# Shaping a nanobody against an SMc04008-like domain

The target, an SMc04008-like domain-containing protein from Pseudomonadota: MAKLESNIELEAAAFRRLLAHLDERKDAQNIDLMNLAGFCRNCLSKWYKAAGEEQGIEIEYEDARELVYGMPYSEWKEKYQQKATAEQLARFNEKETDSQKAKEGNAE

The starting nanobody: EVQLVESGGGLVQPGRSLTLSCAASGFIDDDNIAGWYRQAPGKQRELVAAIFEDSTSYADSVKGRFTISRDNAKNSIYLQMNSLRPEDTALYYCAALGPLSNKLYWGQGTQVTVSS

Folding the sequences together gives this model.
Amino acid sequence: MAKLESNIELEAAAFRRLLAHLDERKDAQNIDLMNLAGFCRNCLSKWYKAAGEEQGIEIEYEDARELVYGMPYSEWKEKYQQKATAEQLARFNEKETDSQKAKEGNAE
Amino acid sequence: EVQLVESGGGLVQPGRSLTLSCAASGFIDDDNIAGWYRQAPGKQRELVAAIFEDSTSYADSVKGRFTISRDNAKNSIYLQMNSLRPEDTALYYCAALGPLSNKLYWGQGTQVTVSS
């Protein structure tokens, strides 16, 4: 079976749908997304900014955040951001990296 | 590749204070999940404090004595340690989750020794 070819317009439409879905789920906090999938709305904002820079387009981080959140981040923070629990914050430490393994090996 | 470098450890008397610093290669900000861990001889590494966005958390053993903070302009996080006790003696590590990757990065550690 032939695989579907990359299509910029389809990819852009899917990205817009993702942002709309996140906007429908404002109850899903960034810490929940980070713990579940290792990225969040702020990560998407940084990815968008980085993609622009690769193409020679200067994008301010706050403008990228406004695009992803659908409002200024300061407004989202005031209206929708909830304080993360100690349990939510502690769960990020369950991951390891290659740099950790190399560091432990070097200590011997 | 991300590098974290801790500093500020040392030998101090009980009841005194220390401030630990963790400098990162260009990505520590409000949007990074980061924390301080410690490992005492013969014990498992434990989370001491964590920060993400405007939220912080602390291990029960350090609540009210330790404060984690972040300075985005300096790409750094800090641990203010007050009222130090001998049981706070440990190797202290900074850790952070990368903003463009799904990797947890660790520093080399800085030794804190609390004794008379």

The largely helical site includes target Ile31, Met34 and Phe92, several lysines, and loops around target Gly38 and Ala84. All structures and binding changes here are computational predictions, not observations.

Numbering is sequential along each chain, and residues belong to the binder unless marked as the target's. Each mutant is built on and compared with the template, the best design so far.

## CDR2 and its neighbors

Problem: Asp54 forms a salt bridge with target Lys77, Ser55 hydrogen-bonds to the backbone of target Ala84, and Pro99 grazes target Cys43. What do D54E, S55I and P99W do together?

Solution: The mutant ranks far worse. Glu54 keeps the bridge and Trp99 meets target Met34, Gly38 and Trp47, but Leu100 loses that tryptophan. Ile55 has no hydroxyl to bond with, which may contribute.

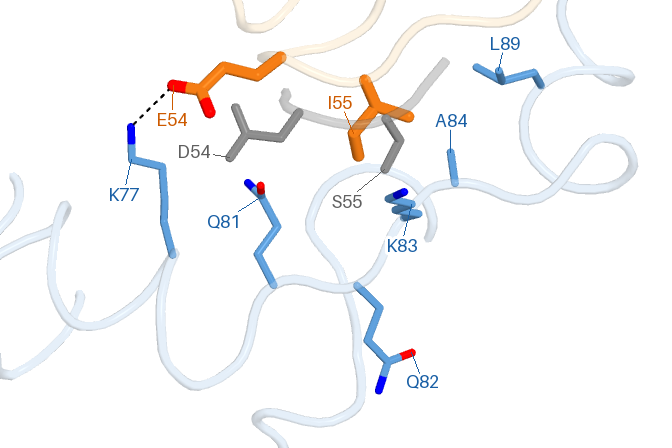
S55I and D54E (old side chains gray, new orange) beside target Lys77, Lys83 and Ala84 (blue). In every panel, a dashed line is a polar contact in that particular model; the text follows the consensus of the predictions, so the two can differ.

Problem: Gly35 grazes target Phe92, Phe52 rests on target Asn30, Ile31 and Met34, and Glu53 hydrogen-bonds to target Asn30. How do G35D, F52W and E53A fare?

Solution: The calculation disfavors them. Trp52 also reaches target Leu89, but Ala53 loses the bond, the pose shifts and Asp54's bridge breaks. These losses may outweigh the extra packing.

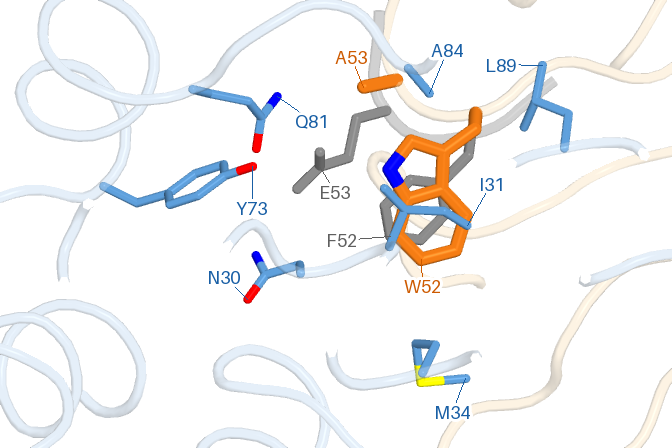
F52W and E53A near target Asn30, Ile31 and Met34.

Problem: What if Glu53, partner of target Asn30, simply gives up its charge through E53Q?

Solution: This is expected to reduce affinity. Gln53 bonds to target Gln81 instead, apparently a poorer exchange here.

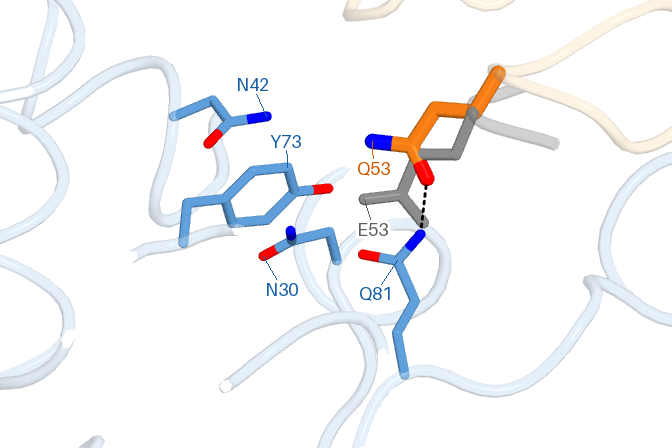
E53Q with target Asn30 and Gln81.

Problem: Asp54 pairs with target Lys77. What follows from D54W?

Solution: It ranks worse. Trp54 lies against target Lys83 in a shifted pose, which probably cannot repay the lost salt bridge.

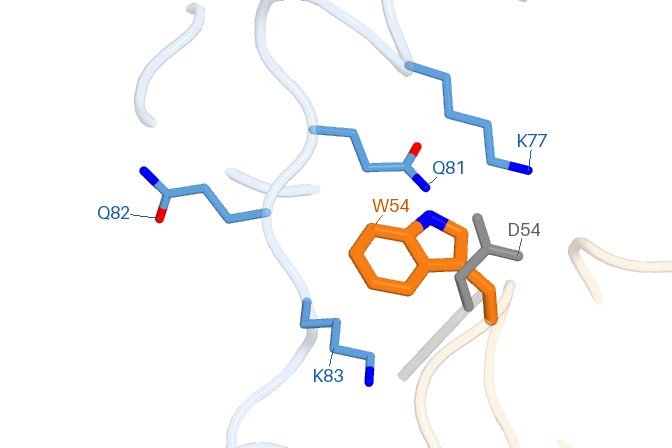
D54W beside target Lys77 and Lys83.

## Around target Phe92 and Met34

Problem: Gly35 hardly reaches target Phe92. What does G35V bring?

Solution: The swap is expected to enhance affinity and enters the template. Val35 only brushes target Asn93, but the pose shifts and Asp29 settles against target Lys46. The benefit may therefore be indirect.

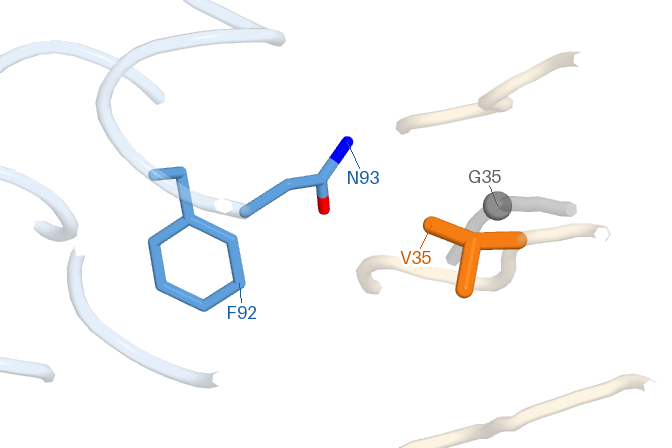
G35V near target Phe92 and Asn93.

Problem: Leu97 skims target Met34, Gly98 has no steady partner, and Leu100 leans on target Trp47. What about L97Q, G98L and L100G?

Solution: The mutant ranks better and becomes the template. In a shifted pose, Gln97 lies along target Met34 and Lys95, hydrogen-bonding to the lysine, while Leu98 makes only glancing contact. Gly100 bonds backbone to backbone with target Gly38, perhaps helped by glycine's flexibility. Ile33 and Val35 also gain packing, though no single swap can claim the credit.

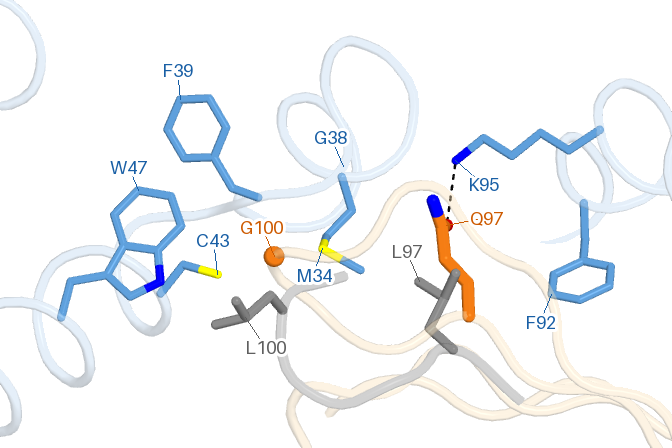
L97Q and L100G, with the old binder laid onto the new pose, near target Met34, Gly38 and Lys95.

Problem: Ala96 brushes target Phe92. How does A96K do?

Solution: It is disfavored by the calculation. Lys96 adds no contact, while Gln97 and Pro99 lose packing, suggesting that the long side chain disturbs CDR3.

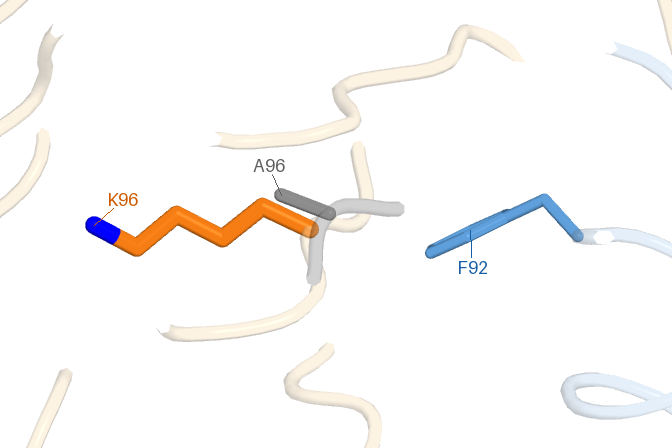
A96K beside target Phe92.

Problem: Val35 now touches target Phe92, Glu53 bonds to target Asn30, and Gln97 contacts target Met34 and Lys95. What comes of V35G, E53Q and Q97R?

Solution: Together they rank worse. Arg97 turns to target Phe92, possibly repelled by the lysine, while Gly35 and Gln53 keep only faint contacts.

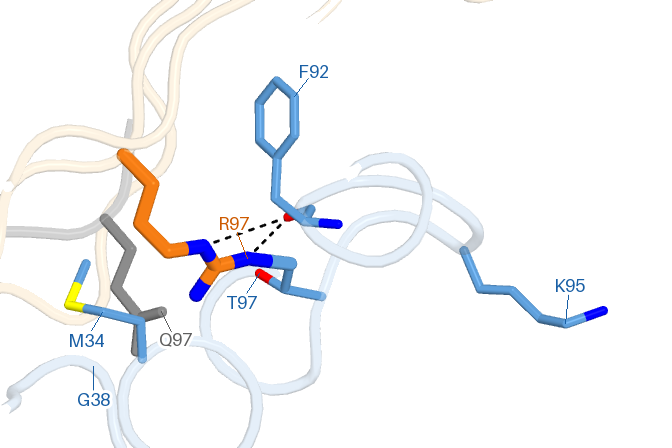
Q97R among target Met34, Phe92 and Lys95.

## The target loops at Ala84 and Gly38

Problem: Ser57 sits on target Ala86 and Leu89, while Ser101 and Asn102 skim target Gly38 and Ala37, respectively. What do S57F, S101L and N102Y change?

Solution: They are expected to reduce affinity. The larger side chains make much the same contacts, so they probably add hydrophobic surface with little to bury it.

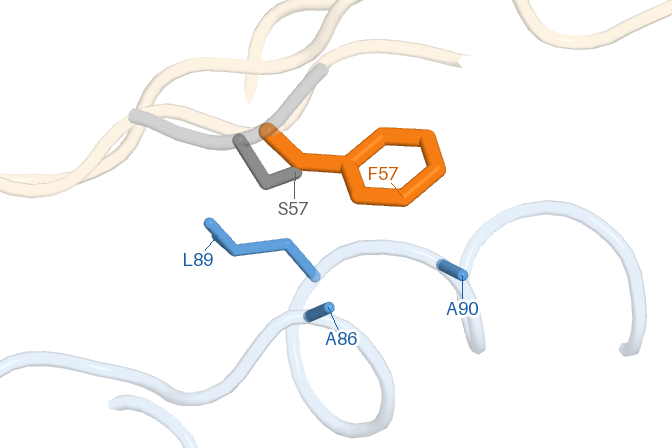
S57F by target Ala86 and Leu89.

Problem: Asn32 has no steady partner, Glu53 bonds to target Asn30, and Ser55 to the backbone of target Ala84. Where do N32T, E53Q and S55D lead?

Solution: The calculation favors this mutant, making it the template. Asp55 keeps the backbone bond and adds packing against target Lys83, whose charge may suit it. Gln53 bonds to target Gln81, Ser101 gains a backbone bond to target Gly38, and Thr32 stays unengaged. E53Q alone ranks worse on the starting design, so its companions or the changed setting probably matter.

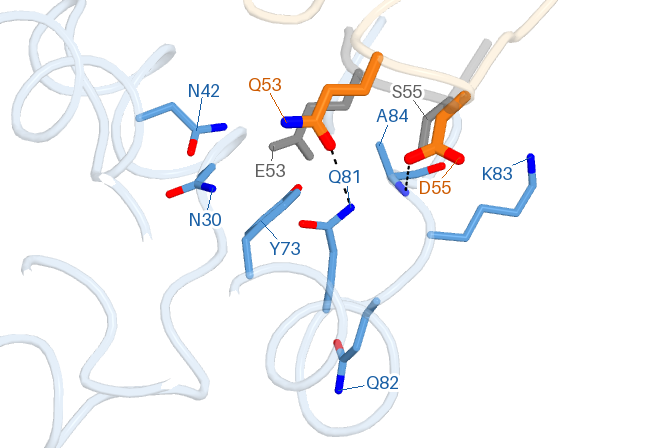
S55D and E53Q near target Gln81, Lys83 and Ala84.

Problem: Asp55 bonds to target Ala84, Gln97 contacts target Met34 and Lys95, and Asn102 grazes target Ala37 and Gly38. How about D55M, Q97E and N102V?

Solution: They are expected to reduce affinity sharply. Glu97 gains a salt bridge to target Lys95 but leaves the methionine, Met55 loses the backbone bond, and Val102 has no stable contact. The new charge pair seems too little compensation.

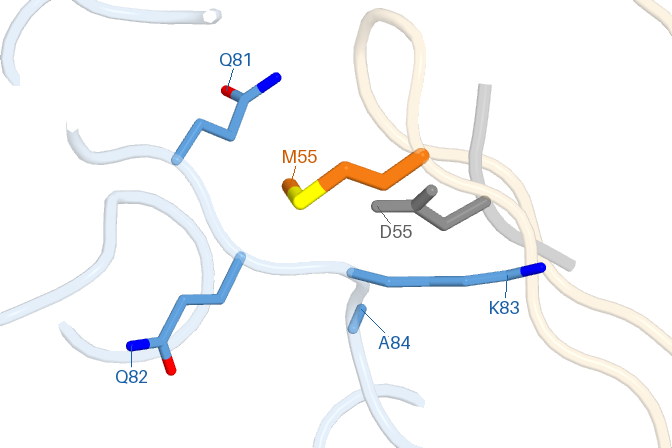
D55M beside target Lys83 and Ala84.

Problem: Asp29 pairs with target Lys46, Thr56 skims target Lys83 and Leu89, and Gly100 bonds to target Gly38. What happens with D29S, T56S and G100D?

Solution: This mutant ranks worse. Asp100 keeps the backbone bond and adds a hydrogen bond to target Trp47, and Ser56 changes little. The cost may lie in Ser29's missing salt bridge or Ser101's lost backbone bond.

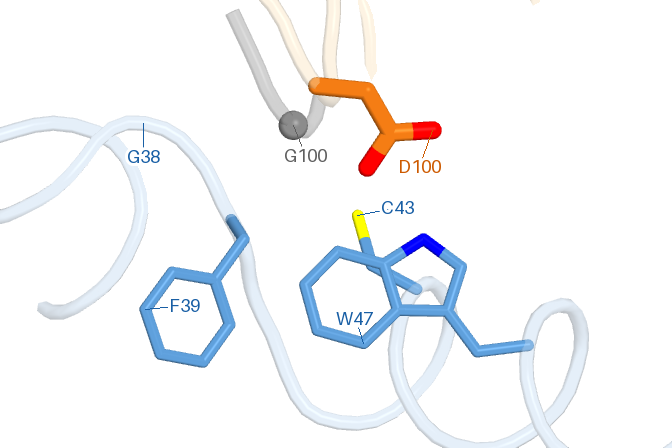
G100D with target Gly38 and Trp47.

Problem: Ile51 brushes target Leu89, Asp54 pairs with target Lys77, and Asp55 bonds to target Ala84. What do I51Y, D54Q and D55N do?

Solution: The calculation strongly disfavors them. Tyr51 and Gln54 find no steady partner, and Asn55 retains only its packing with target Lys83. Removing both acids beside target lysines is a plausible cause.

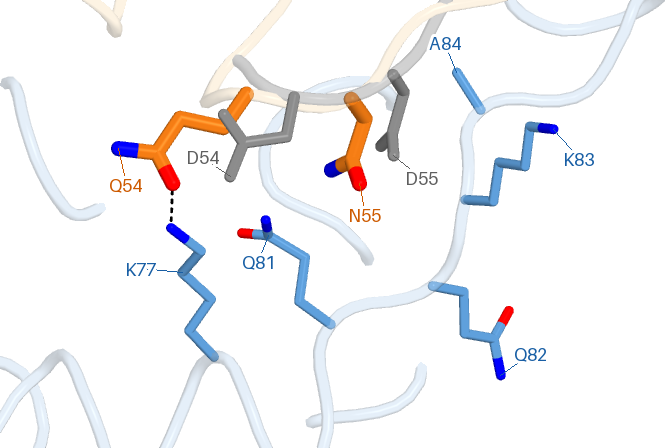
D55N and D54Q near target Lys77, Lys83 and Ala84.

## The patch at target Asn30 and Asn42

Problem: Asp31 engages target Asn42 and Lys46, Phe52 covers target Asn30, Ile31 and Met34, and Ser57 meets target Ala86 and Leu89. How do D31L, F52M and S57T fare?

Solution: They rank far worse. Leu31 packs but forms neither the hydrogen bond nor the salt bridge, and Met52 holds only target Ile31. Thr57 preserves its contacts, so the other swaps are likelier culprits.

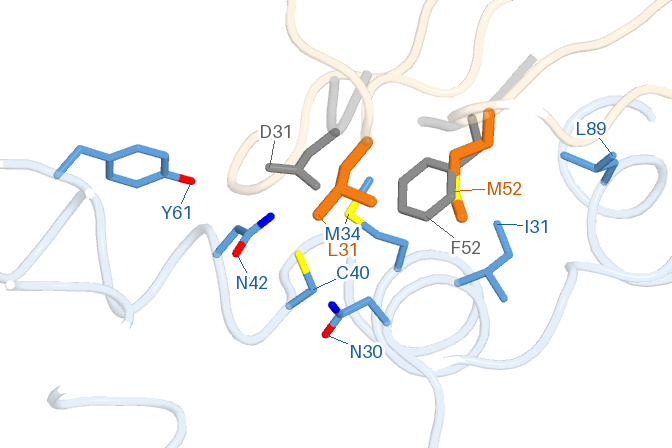
D31L and F52M among target Asn30, Ile31, Met34 and Asn42.

## Along CDR3

Problem: Gln97 spans target Met34 and Lys95. What does Q97P do?

Solution: It is expected to reduce affinity greatly. Pro97 rests on target Phe92 instead, and Tyr37, Ala95 and Pro99 lose packing. Proline cannot supply glutamine's hydrogen bond, and its ring may distort the loop.

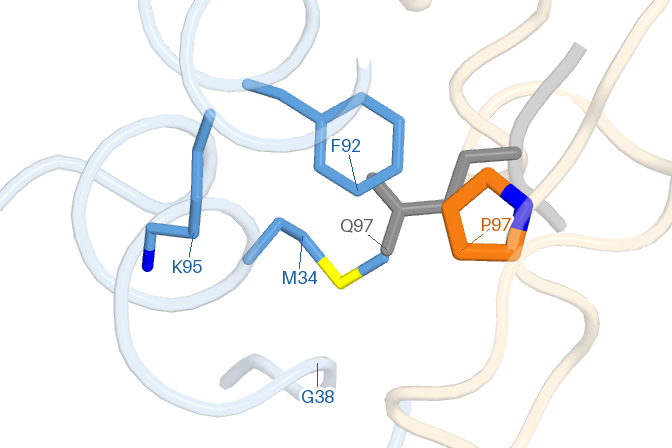
Q97P near target Met34, Phe92 and Lys95.

Problem: Gly100 meets target Gly38 backbone to backbone. What about G100Y?

Solution: The swap is strongly disfavored by the calculation. Tyr100 lies against target Lys46 and Trp47, but the bonds from positions 100 and 101 to target Gly38 vanish. The ring probably keeps the backbones apart.

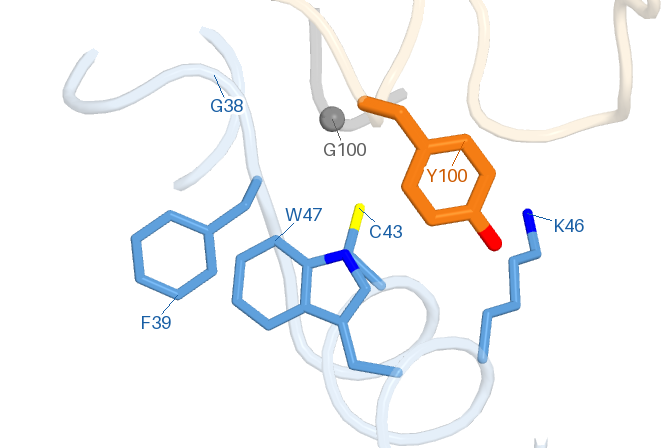
G100Y beside target Gly38, Lys46 and Trp47.

Problem: Ala95 touches target Phe92, Gly100 bonds to target Gly38, and Leu104 contacts target Phe92, Lys95 and Glu96. What results from A95G, G100R and L104Y?

Solution: The mutant ranks far worse. Gly95 scarcely reaches target Phe92, Arg100 has no lasting contact, and Tyr104 loses target Lys95. Any of these losses could contribute.

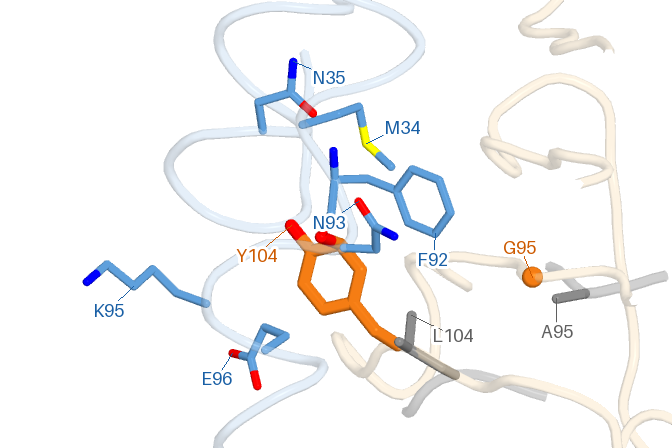
L104Y and A95G near target Phe92, Lys95 and Glu96.

## The whole interface

The best design carries N32T, G35V, E53Q, S55D, L97Q, G98L and L100G. It ranks far better than the start, and its interface is predicted with confidence.

Its sequence: EVQLVESGGGLVQPGRSLTLSCAASGFIDDDTIAVWYRQAPGKQRELVAAIFQDDTSYADSVKGRFTISRDNAKNSIYLQMNSLRPEDTALYYCAAQLPGSNKLYWGQGTQVTVSS

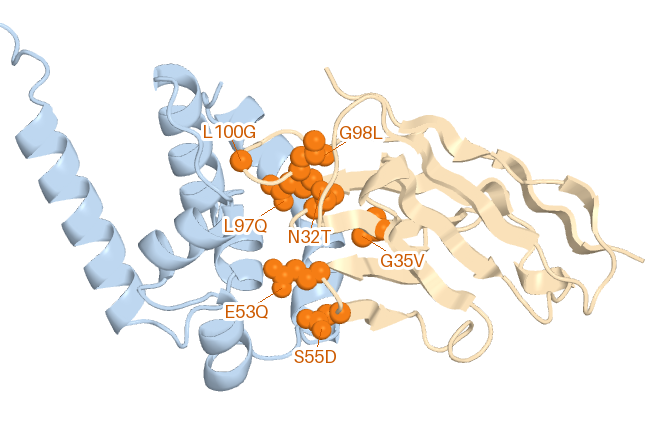
The final complex, with the target pale blue, the binder pale orange and the changed side chains as orange spheres.

The predictions favor a hydrophobic center: aromatic Phe52 and aliphatic Ile33 on target Ile31 and Met34, with Val35, Tyr37, Ala95 and Leu104 around target Phe92. They also favor acids facing lysines, with Asp29 and Asp31 at target Lys46, Asp54 at target Lys77 and Asp55 near target Lys83, though most of this evidence comes from combined swaps.

Position 55 appears to need a small side chain that bonds to the backbone of target Ala84, as serine and aspartate do in the models. In CDR3, the preference is for glutamine at 97, reaching target Met34 and Lys95, and glycine at 100, pairing with target Gly38. The predictions argue against lysine at 96, proline at 97, bulk at 100, and trading a salt bridge or backbone hydrogen bond for extra packing.